The target is UPF0102 protein O6P33_00040, from Gammaproteobacteria.

Target sequence: MRRRLTKHLKIGKAAEQHALNHLKKSGLSIITQNWSCRFGEIDLIMLEQETVVFVEVRYRKNTHFGGALDSINQAKRDKLVRTAEVFLNEYPQWLEHSCRFDVITAQPCTAQVFNLDWIQDAFET

Starting nanobody, numbered sequentially along the chain: EVQLVESGGGLVQPGGSLTLSCAASGSTSGLSFMAWYRQAPGKKRELVAGIYRDGGADYMDSVKGRFTISRDNAKNSVYLQMNSLRAEDTAVYYCTAMVWLASSSRYAGYWGQGTLVTVSS

Co-folded model of the target and the binder:
């Protein structure tokens, strides 16, 4: 059990790092990563000018792109929103900034390279 | 704009109980996280308890088992039942609320004026 989770965690961290690098190249700066509380975790919290961007990074093995976006259920969305609200409560300097939730799906292309699909403003609130 | 009005503070003996109430009014359609903070003299403001729209709640460790936060979404109100009060619970208690403003895609934060709780013999 632990060994399989460790392998998946290493793949997930590689996908996260690729997503982070992609976002930085697109002009975003990092606020923090892997921020957590009792209610959940947010993979990346980024800043695009004055907008705080909460990013969920998803690793995908298969090539069915549309299914990944459709499979983010309401419970997962609610958990991410609650986690973001705790973040903003703890770091009130980011209150009053516009914010949004983005999803990046990472599909492996080669052993250490991912194809990324970045869906901006992926959650309706 | 949201206005928050606290009530229920007062003087109570150690071991006693109080119920704090907070009502939100104004543009409350995006009302989400609500919480109670407290600030004792010379100390930093601290989160005592918070509650989400779905009723999920969290508490600081020192009040678990003694305090209960609840909310009434129909009345846009949040409550803090404080039991087994101790001298160290003496503080000004502030109601807070976060509101999602869909038109500008941001959260706004609001604070009440505070209500004093004094625990002393």
């Amino acid at each position: 059990m632990r060994r399989r989770l460790t392998k998946h965690l290493k793949i997930g961290k590689a996908a996260e790092q690729h997503a982070l690098n992609h976002l930085k190249k697109s002009g975003l700066s990092i606020i923090t990563q892997n921020w957590s509380c009792r209610f959940g975790e947010i993979d990346l919290i980024m800043l695009e000018q004055e907008t705080v961007v909460f990013v969920e990074v998803r690793y995908r093995k298969n090539t069915h792109f549309g299914g990944a976006l459709d499979s983010i259920n309401q419970a997962k969305r609610d958990k991410l929103v609650r986690t973001a609200e705790v973040f903003l409560n703890e770091y009130p300097q980011w209150l009053e900034h516009s914010c949004r939730f983005d999803v990046i799906t990472a599909q492996p292309c080669t052993a250490q390279v991912f194809n990324l699909d970045w869906i901006q403003d992926a959650f309706e609130t | 704009e949201v206005q928050l009005v606290e009530s229920g503070g007062g003087l109570v003996q150690p071991g006693g109980s109080l119920t704090l109430s907070c009502a939100a009014s104004g543009s409350t359609s995006g009302l989400s996280f609500m919480a109670w903070y407290r600030q004792a003299p010379g100390k930093k403001r601290e989160l005592v308890a918070g509650i989400y729209r779905d009723g999920g709640a969290d508490y600081m460790d020192s009040v678990k088992g003694r305090f209960t936060i609840s909310r009434d979404n129909a009345k846009n109100s949040v409550y803090l039942q404080m039991n087994s009060l101790r001298a160290e619970d003496t503080a000004v208690y502030y109601c807070t609320a976060m509101v999602w403003l869909a038109s500008s895609s941001r959260y706004a934060g609001y604070w009440g004026q505070g209500t004093l709780v004094t625990v002393s013999s």

All structures and binding outcomes here are computed predictions, not measurements.

Problem: The binder's Phe33, in CDR1, rests against target Asn89. Before I order F33Q, is it predicted to hurt binding?

Solution: No, it is essentially neutral in the model, and the starting design remains the reference, the best design so far. The pose shifts, and Gln33 hydrogen-bonds to target Asn89 and touches Glu85. Contacts gained and lost elsewhere may cancel out.

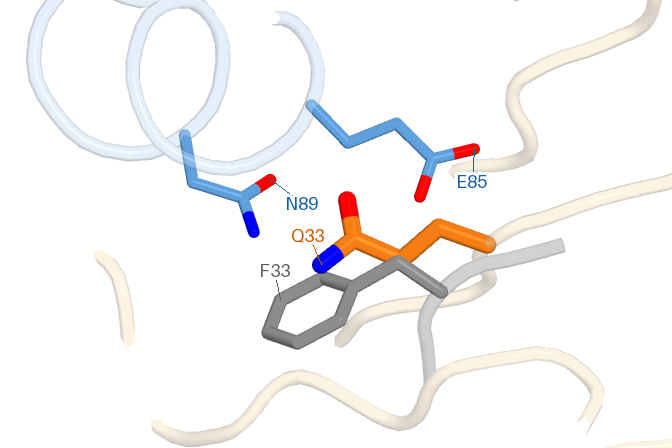
F33Q, with the old side chain in gray, the new one in orange, and target Glu85 and Asn89 in blue. Throughout, dashed lines are the polar contacts of just the one model drawn; the discussion ignores those that don't recur across predictions.

Problem: The binder's Met98, in CDR3, lies against Glu85 and Leu88 on a target helix. Explain what M98I does to predicted binding.

Solution: It leaves it about unchanged, and the reference stays. Ile98 keeps target Glu85 and exchanges Leu88 for Asn89, apparently an even trade in this background.

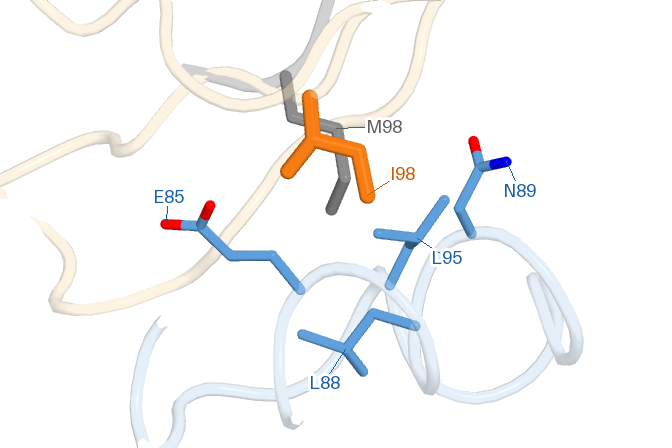
M98I beside target Glu85, Leu88, Asn89 and Leu95.

Problem: The binder's Gly109, in CDR3, only grazes target Leu95. True or false: relative to the reference, G109A is expected to favor binding.

Solution: True, and this mutant becomes the reference. Ala109 packs against target Leu95, and its backbone hydrogen-bonds to Glu96. The added methyl probably fills a small hydrophobic gap and may also stiffen the loop.

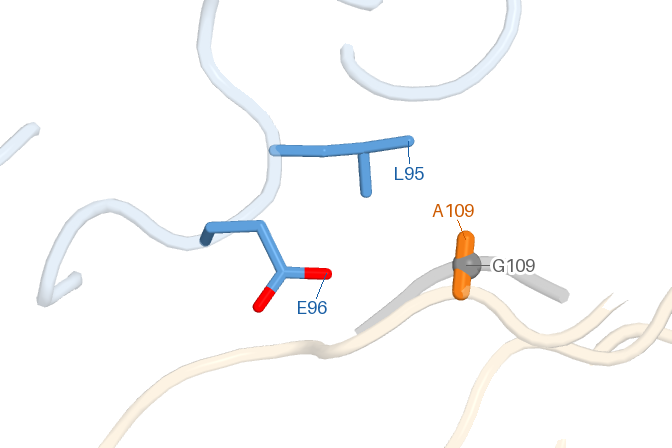
G109A beside target Leu95 and Glu96.

Problem: The binder's Tyr107, in CDR3, contacts target Glu85, Leu88 and Cys99, hydrogen-bonds to Glu85 and pairs backbones with Glu96. Tell me if Y107R compromises predicted binding.

Solution: Yes, severely. The mutant cannot be placed reliably on the target. Arginine might seem a match for the nearby glutamates, but its flexible, charged chain is probably a poor substitute for a ring on this partly hydrophobic patch.

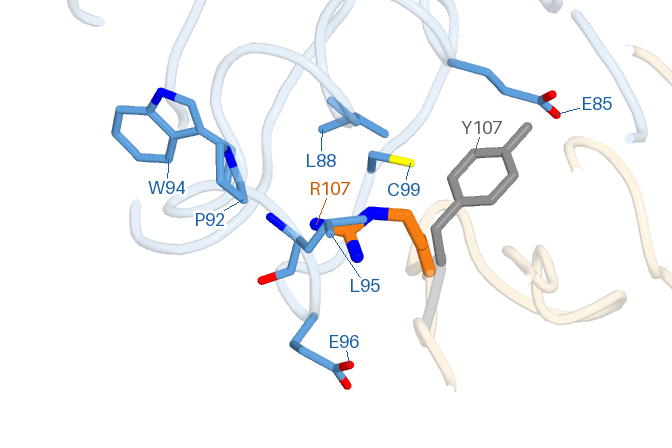
Y107R laid onto the earlier design's pose, near target Glu85, Leu88, Glu96 and Cys99.

Problem: The binder's Trp100, in CDR3, lies against target Cys99 and Thr125 and hydrogen-bonds to the latter. Before W100H goes on the order sheet, is it expected to hurt binding?

Solution: Yes, predicted binding suffers. His100 makes no lasting contact with the target, and packing rearranges around binder Phe33 and Tyr52. The smaller, more polar ring likely cannot span the surface that tryptophan covers.

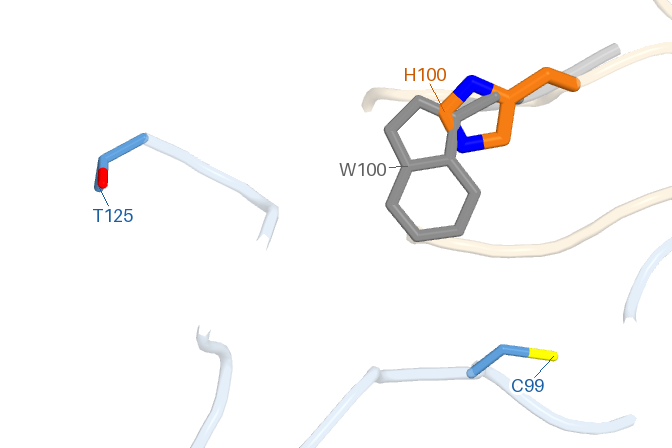
W100H beside target Cys99 and Thr125.

Problem: The binder's Arg106, in CDR3, leans on target Glu96 and forms a salt bridge with it. Explain what R106V does to modelled binding.

Solution: It impairs it greatly, and no trustworthy pose emerges. Valine has neither the charge nor the reach for that salt bridge, which plausibly helps hold CDR3 against the target loop.

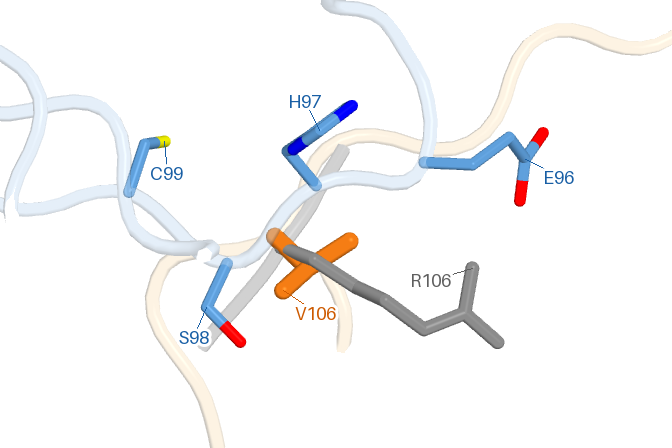
R106V laid onto the earlier design's pose, near target Glu96, His97, Ser98 and Cys99.

Problem: With Ala109 in place, the binder's Met98 touches target Glu85, Leu88 and Leu95. True or false: in this background, M98I is predicted to favor binding.

Solution: False; it strongly disfavors predicted binding. Ile98 touches only target Asn89. A mutation that was neutral earlier is now costly, perhaps because the long methionine has come to share target Leu95 with binder Ala109, an arrangement that branched isoleucine cannot reproduce.

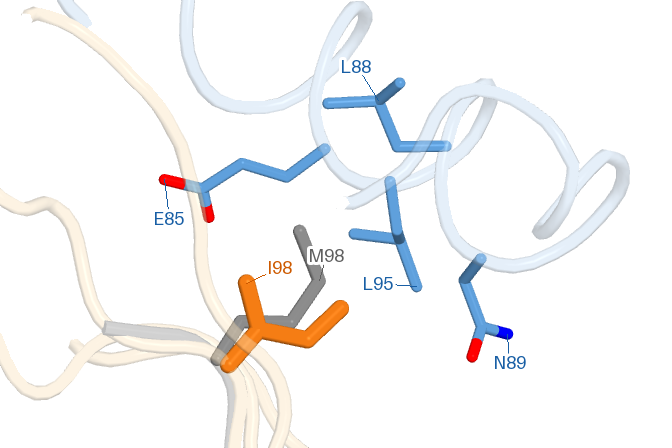
M98I with target Glu85, Leu88, Asn89 and Leu95.

Problem: The binder's Trp100 spans target Cys99 and Thr125. Tell me if W100L compromises binding in the model.

Solution: Yes, predicted binding is weaker. The binder adopts a different pose, with Leu100 touching only target Thr125. Taken with the histidine mutant, this suggests that the position needs the breadth of the indole ring, and that hydrophobicity alone is insufficient.

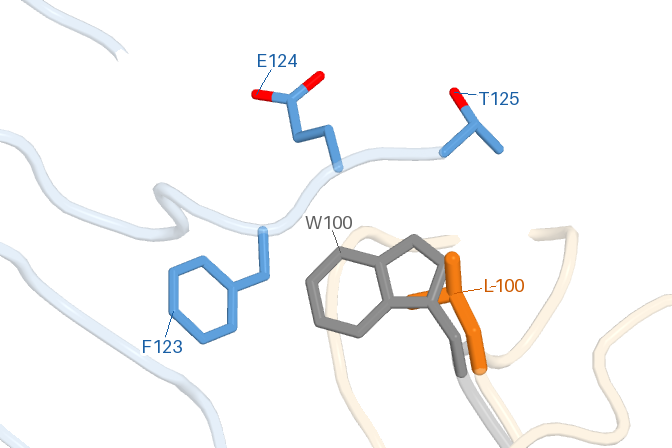
W100L with the old binder laid onto the new pose, near target Phe123, Glu124 and Thr125.

Problem: The binder's Ser105, in CDR3, shares a backbone-to-backbone hydrogen bond with target Cys99. Before I order S105V, does the model say it hurts binding?

Solution: Yes, predicted binding suffers badly, and the mutant's position on the target is uncertain. Although the original bond involves only main-chain atoms, a bulkier side chain may hinder this close approach to the target strand.

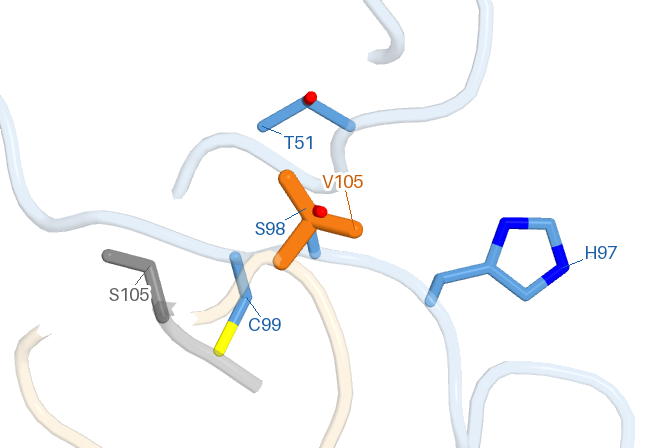
S105V laid onto the earlier design's pose, near target Thr51, His97, Ser98 and Cys99.

Problem: The binder's Met98 sits among target Glu85, Leu88 and Leu95. Explain what M98K is expected to do to binding.

Solution: It sharply impairs predicted binding, leaving no dependable pose. Lysine has about the length of methionine, but burying its charge beside the target's leucines probably costs more than pairing with Glu85 could repay.

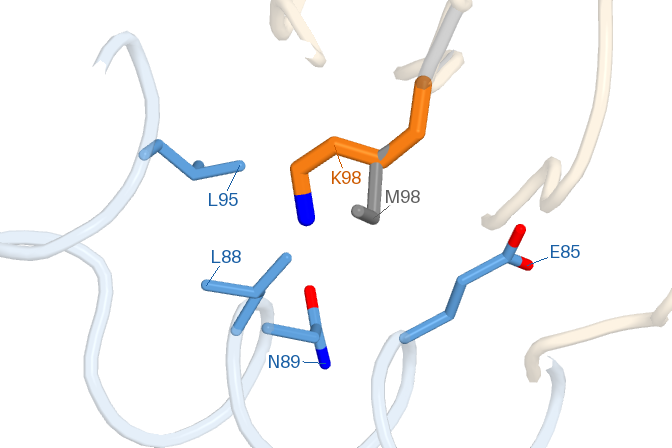
M98K laid onto the earlier design's pose, near target Glu85, Leu88, Asn89 and Leu95.

Problem: In the reference, the binder's Ser32, in CDR1, just brushes target Glu85. True or false: S32G would favor predicted binding.

Solution: False; the computed loss is large. Gly32 brushes the same residue, while binder Phe33 moves from target Asn89 to Glu85 and Val86. The local contacts do not explain the loss, though glycine may loosen CDR1.

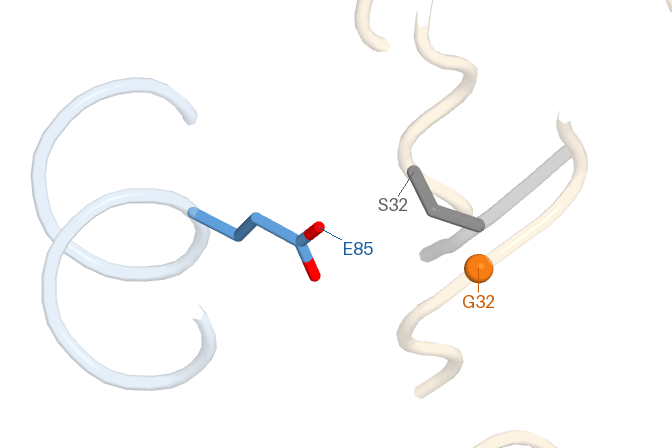
S32G beside target Glu85.

Problem: The binder's Asp54, in CDR2, forms a salt bridge with target Arg82. Tell me if D54W compromises predicted binding.

Solution: It doesn't; it strengthens it, and this mutant becomes the reference. Trp54 lies against target Phe39, Arg82 and Val86, and binder Tyr52 gains a hydrogen bond to target Asn89. Covering this largely nonpolar patch seems to be worth more than the salt bridge.

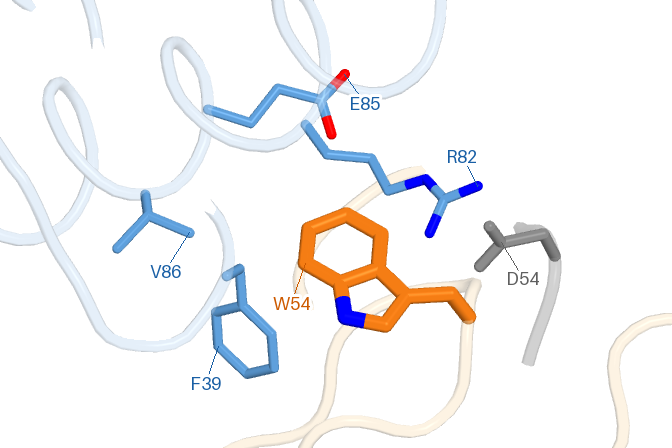
D54W beside target Phe39, Arg82, Glu85 and Val86.

Problem: The binder's Tyr52, in CDR2, contacts target Phe39 and Val86 and hydrogen-bonds to Asn89. Before I put Y52G on the order sheet, is it predicted to hurt binding?

Solution: No, it actually helps in the model, and the mutant becomes the reference. Gly52 scarcely reaches target Arg82, but the pose shifts, and binder Phe33 takes over target Phe39 and Arg82 from binder Trp54. Removing the ring probably makes room for a better overall fit.

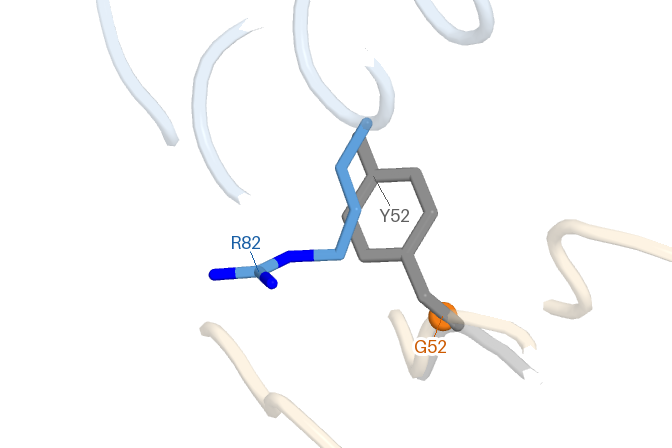
Y52G with the old binder laid onto the new pose, near target Arg82.

Problem: The binder's Tyr107 still rests on target Glu85, Leu88 and Cys99. Explain what Y107L does to computed binding.

Solution: It impairs it heavily. Leu107 keeps target Glu85 and Leu88 but touches Leu95 in place of Cys99. An aliphatic side chain apparently cannot match the reach and flat face of the ring.

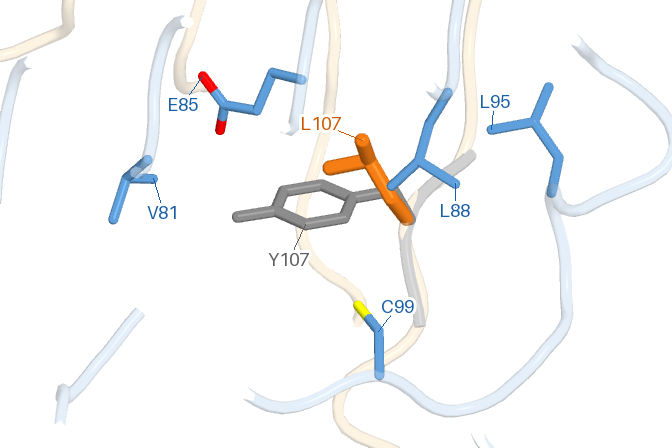
Y107L beside target Glu85, Leu88, Leu95 and Cys99.

Problem: The binder's Ser104, in CDR3, makes glancing contact with target Ser98. True or false: relative to the reference, S104G is predicted to favor binding.

Solution: False; predicted binding is essentially unaffected, and the reference stays. Gly104 makes the same faint contact, so the serine side chain probably contributes little.

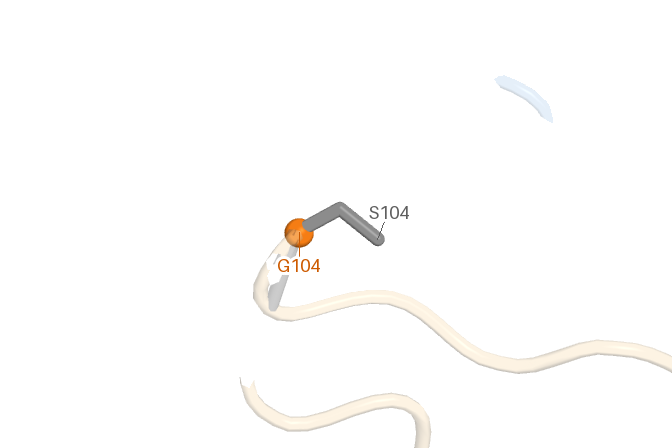
S104G, with no target residue close enough to be drawn.

Problem: The binder's Asp58, in CDR2, touches target Phe39 and forms salt bridges with Lys79 and Arg82. Tell me if D58Y compromises modelled binding.

Solution: Yes, by a wide margin. Tyr58 lies against target Arg38 and Phe39, but the salt bridges are gone. In contrast to binder position 54, this site seems to need negative charge more than aromatic packing.

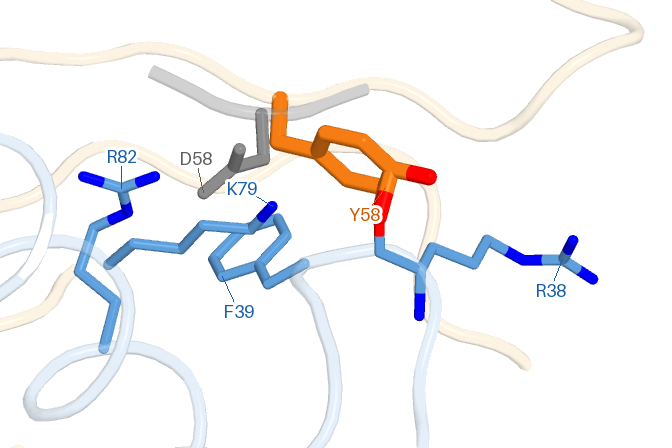
D58Y beside target Arg38, Phe39, Lys79 and Arg82.

Problem: The ring of binder Tyr107 meets target Glu85, Leu88 and Cys99. Before I order Y107K, should I expect it to hurt binding?

Solution: Yes, predicted binding suffers greatly. Lys107 touches target Leu88 and pairs backbones with Leu95, while binder Ser105 loses its bond to target Cys99. As with arginine and leucine, the missing aromatic ring is the likely cause.

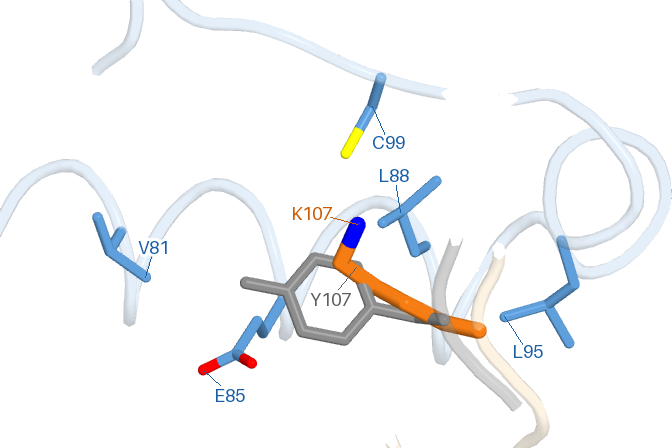
Y107K beside target Glu85, Leu88, Leu95 and Cys99.

Problem: In the reference, the backbone of binder Ser105 hydrogen-bonds to that of target Cys99. Explain what S105R does to predicted binding.

Solution: It impairs it. Arg105 forms a salt bridge with target Glu124 in place of the backbone bond, and the pose shifts, breaking the hydrogen bonds from binder Ser32 and Phe33 to target Glu85. Like valine, arginine may be too bulky for the original fit.

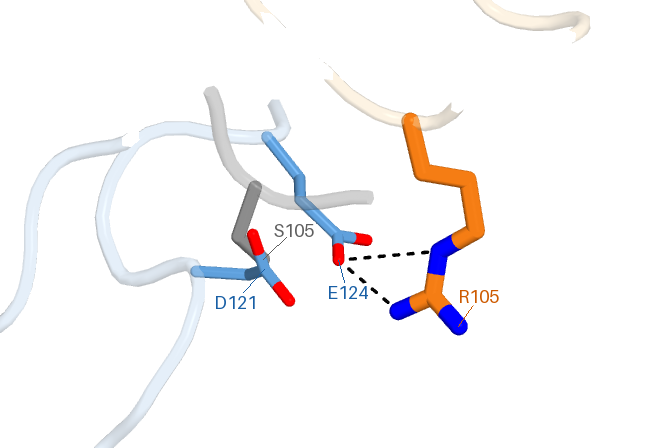
S105R with the old binder laid onto the new pose, near target Asp121 and Glu124.

The best design of the series carries Y52G, D54W and G109A. It is predicted to bind far better than the start, and its interface is modelled with confidence.

Final sequence: EVQLVESGGGLVQPGGSLTLSCAASGSTSGLSFMAWYRQAPGKKRELVAGIGRWGGADYMDSVKGRFTISRDNAKNSVYLQMNSLRAEDTAVYYCTAMVWLASSSRYAAYWGQGTLVTVSS

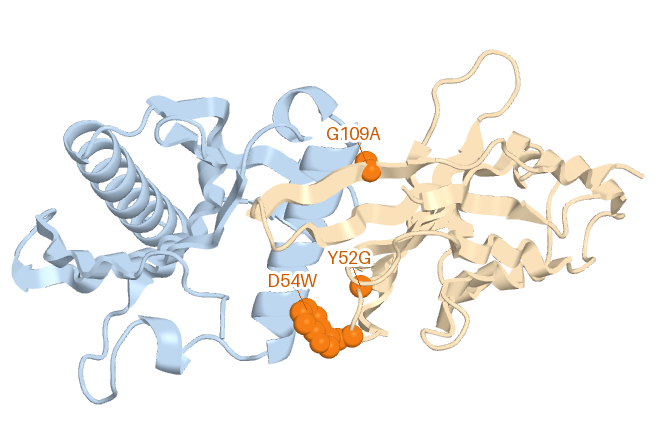
The whole final complex, with the target in pale blue, the binder in pale orange and the side chains that differ from the start as orange spheres.

The predictions favor a binder that covers the target's helical face from Asp78 to Glu90, along with Phe39 and the stretch from Leu95 to Cys99. In the binder's CDR3, they favor large aromatics at Trp100 and Tyr107, a small Ser105 against the target strand, a positive Arg106 beside target Glu96, and the methyl of Ala109 on target Leu95. Flexible, uncharged methionine is the safest residue tried at binder position 98, while position 104 tolerates glycine.

In the binder's other loops, the predictions favor keeping Ser32 and an acidic Asp58, which faces target Lys79 and Arg82. They also favor tryptophan at binder position 54 and, alongside it, glycine at 52, which appears to let Phe33 settle against the target.

The changes to avoid in the binder are losing the aromatic bulk at 100 or 107, enlarging 105, removing the charge at 58 or 106, putting a charged or branched residue at 98, and placing glycine at 32. As M98I shows, a mutation predicted to be harmless in one background needs checking again once its neighbors change.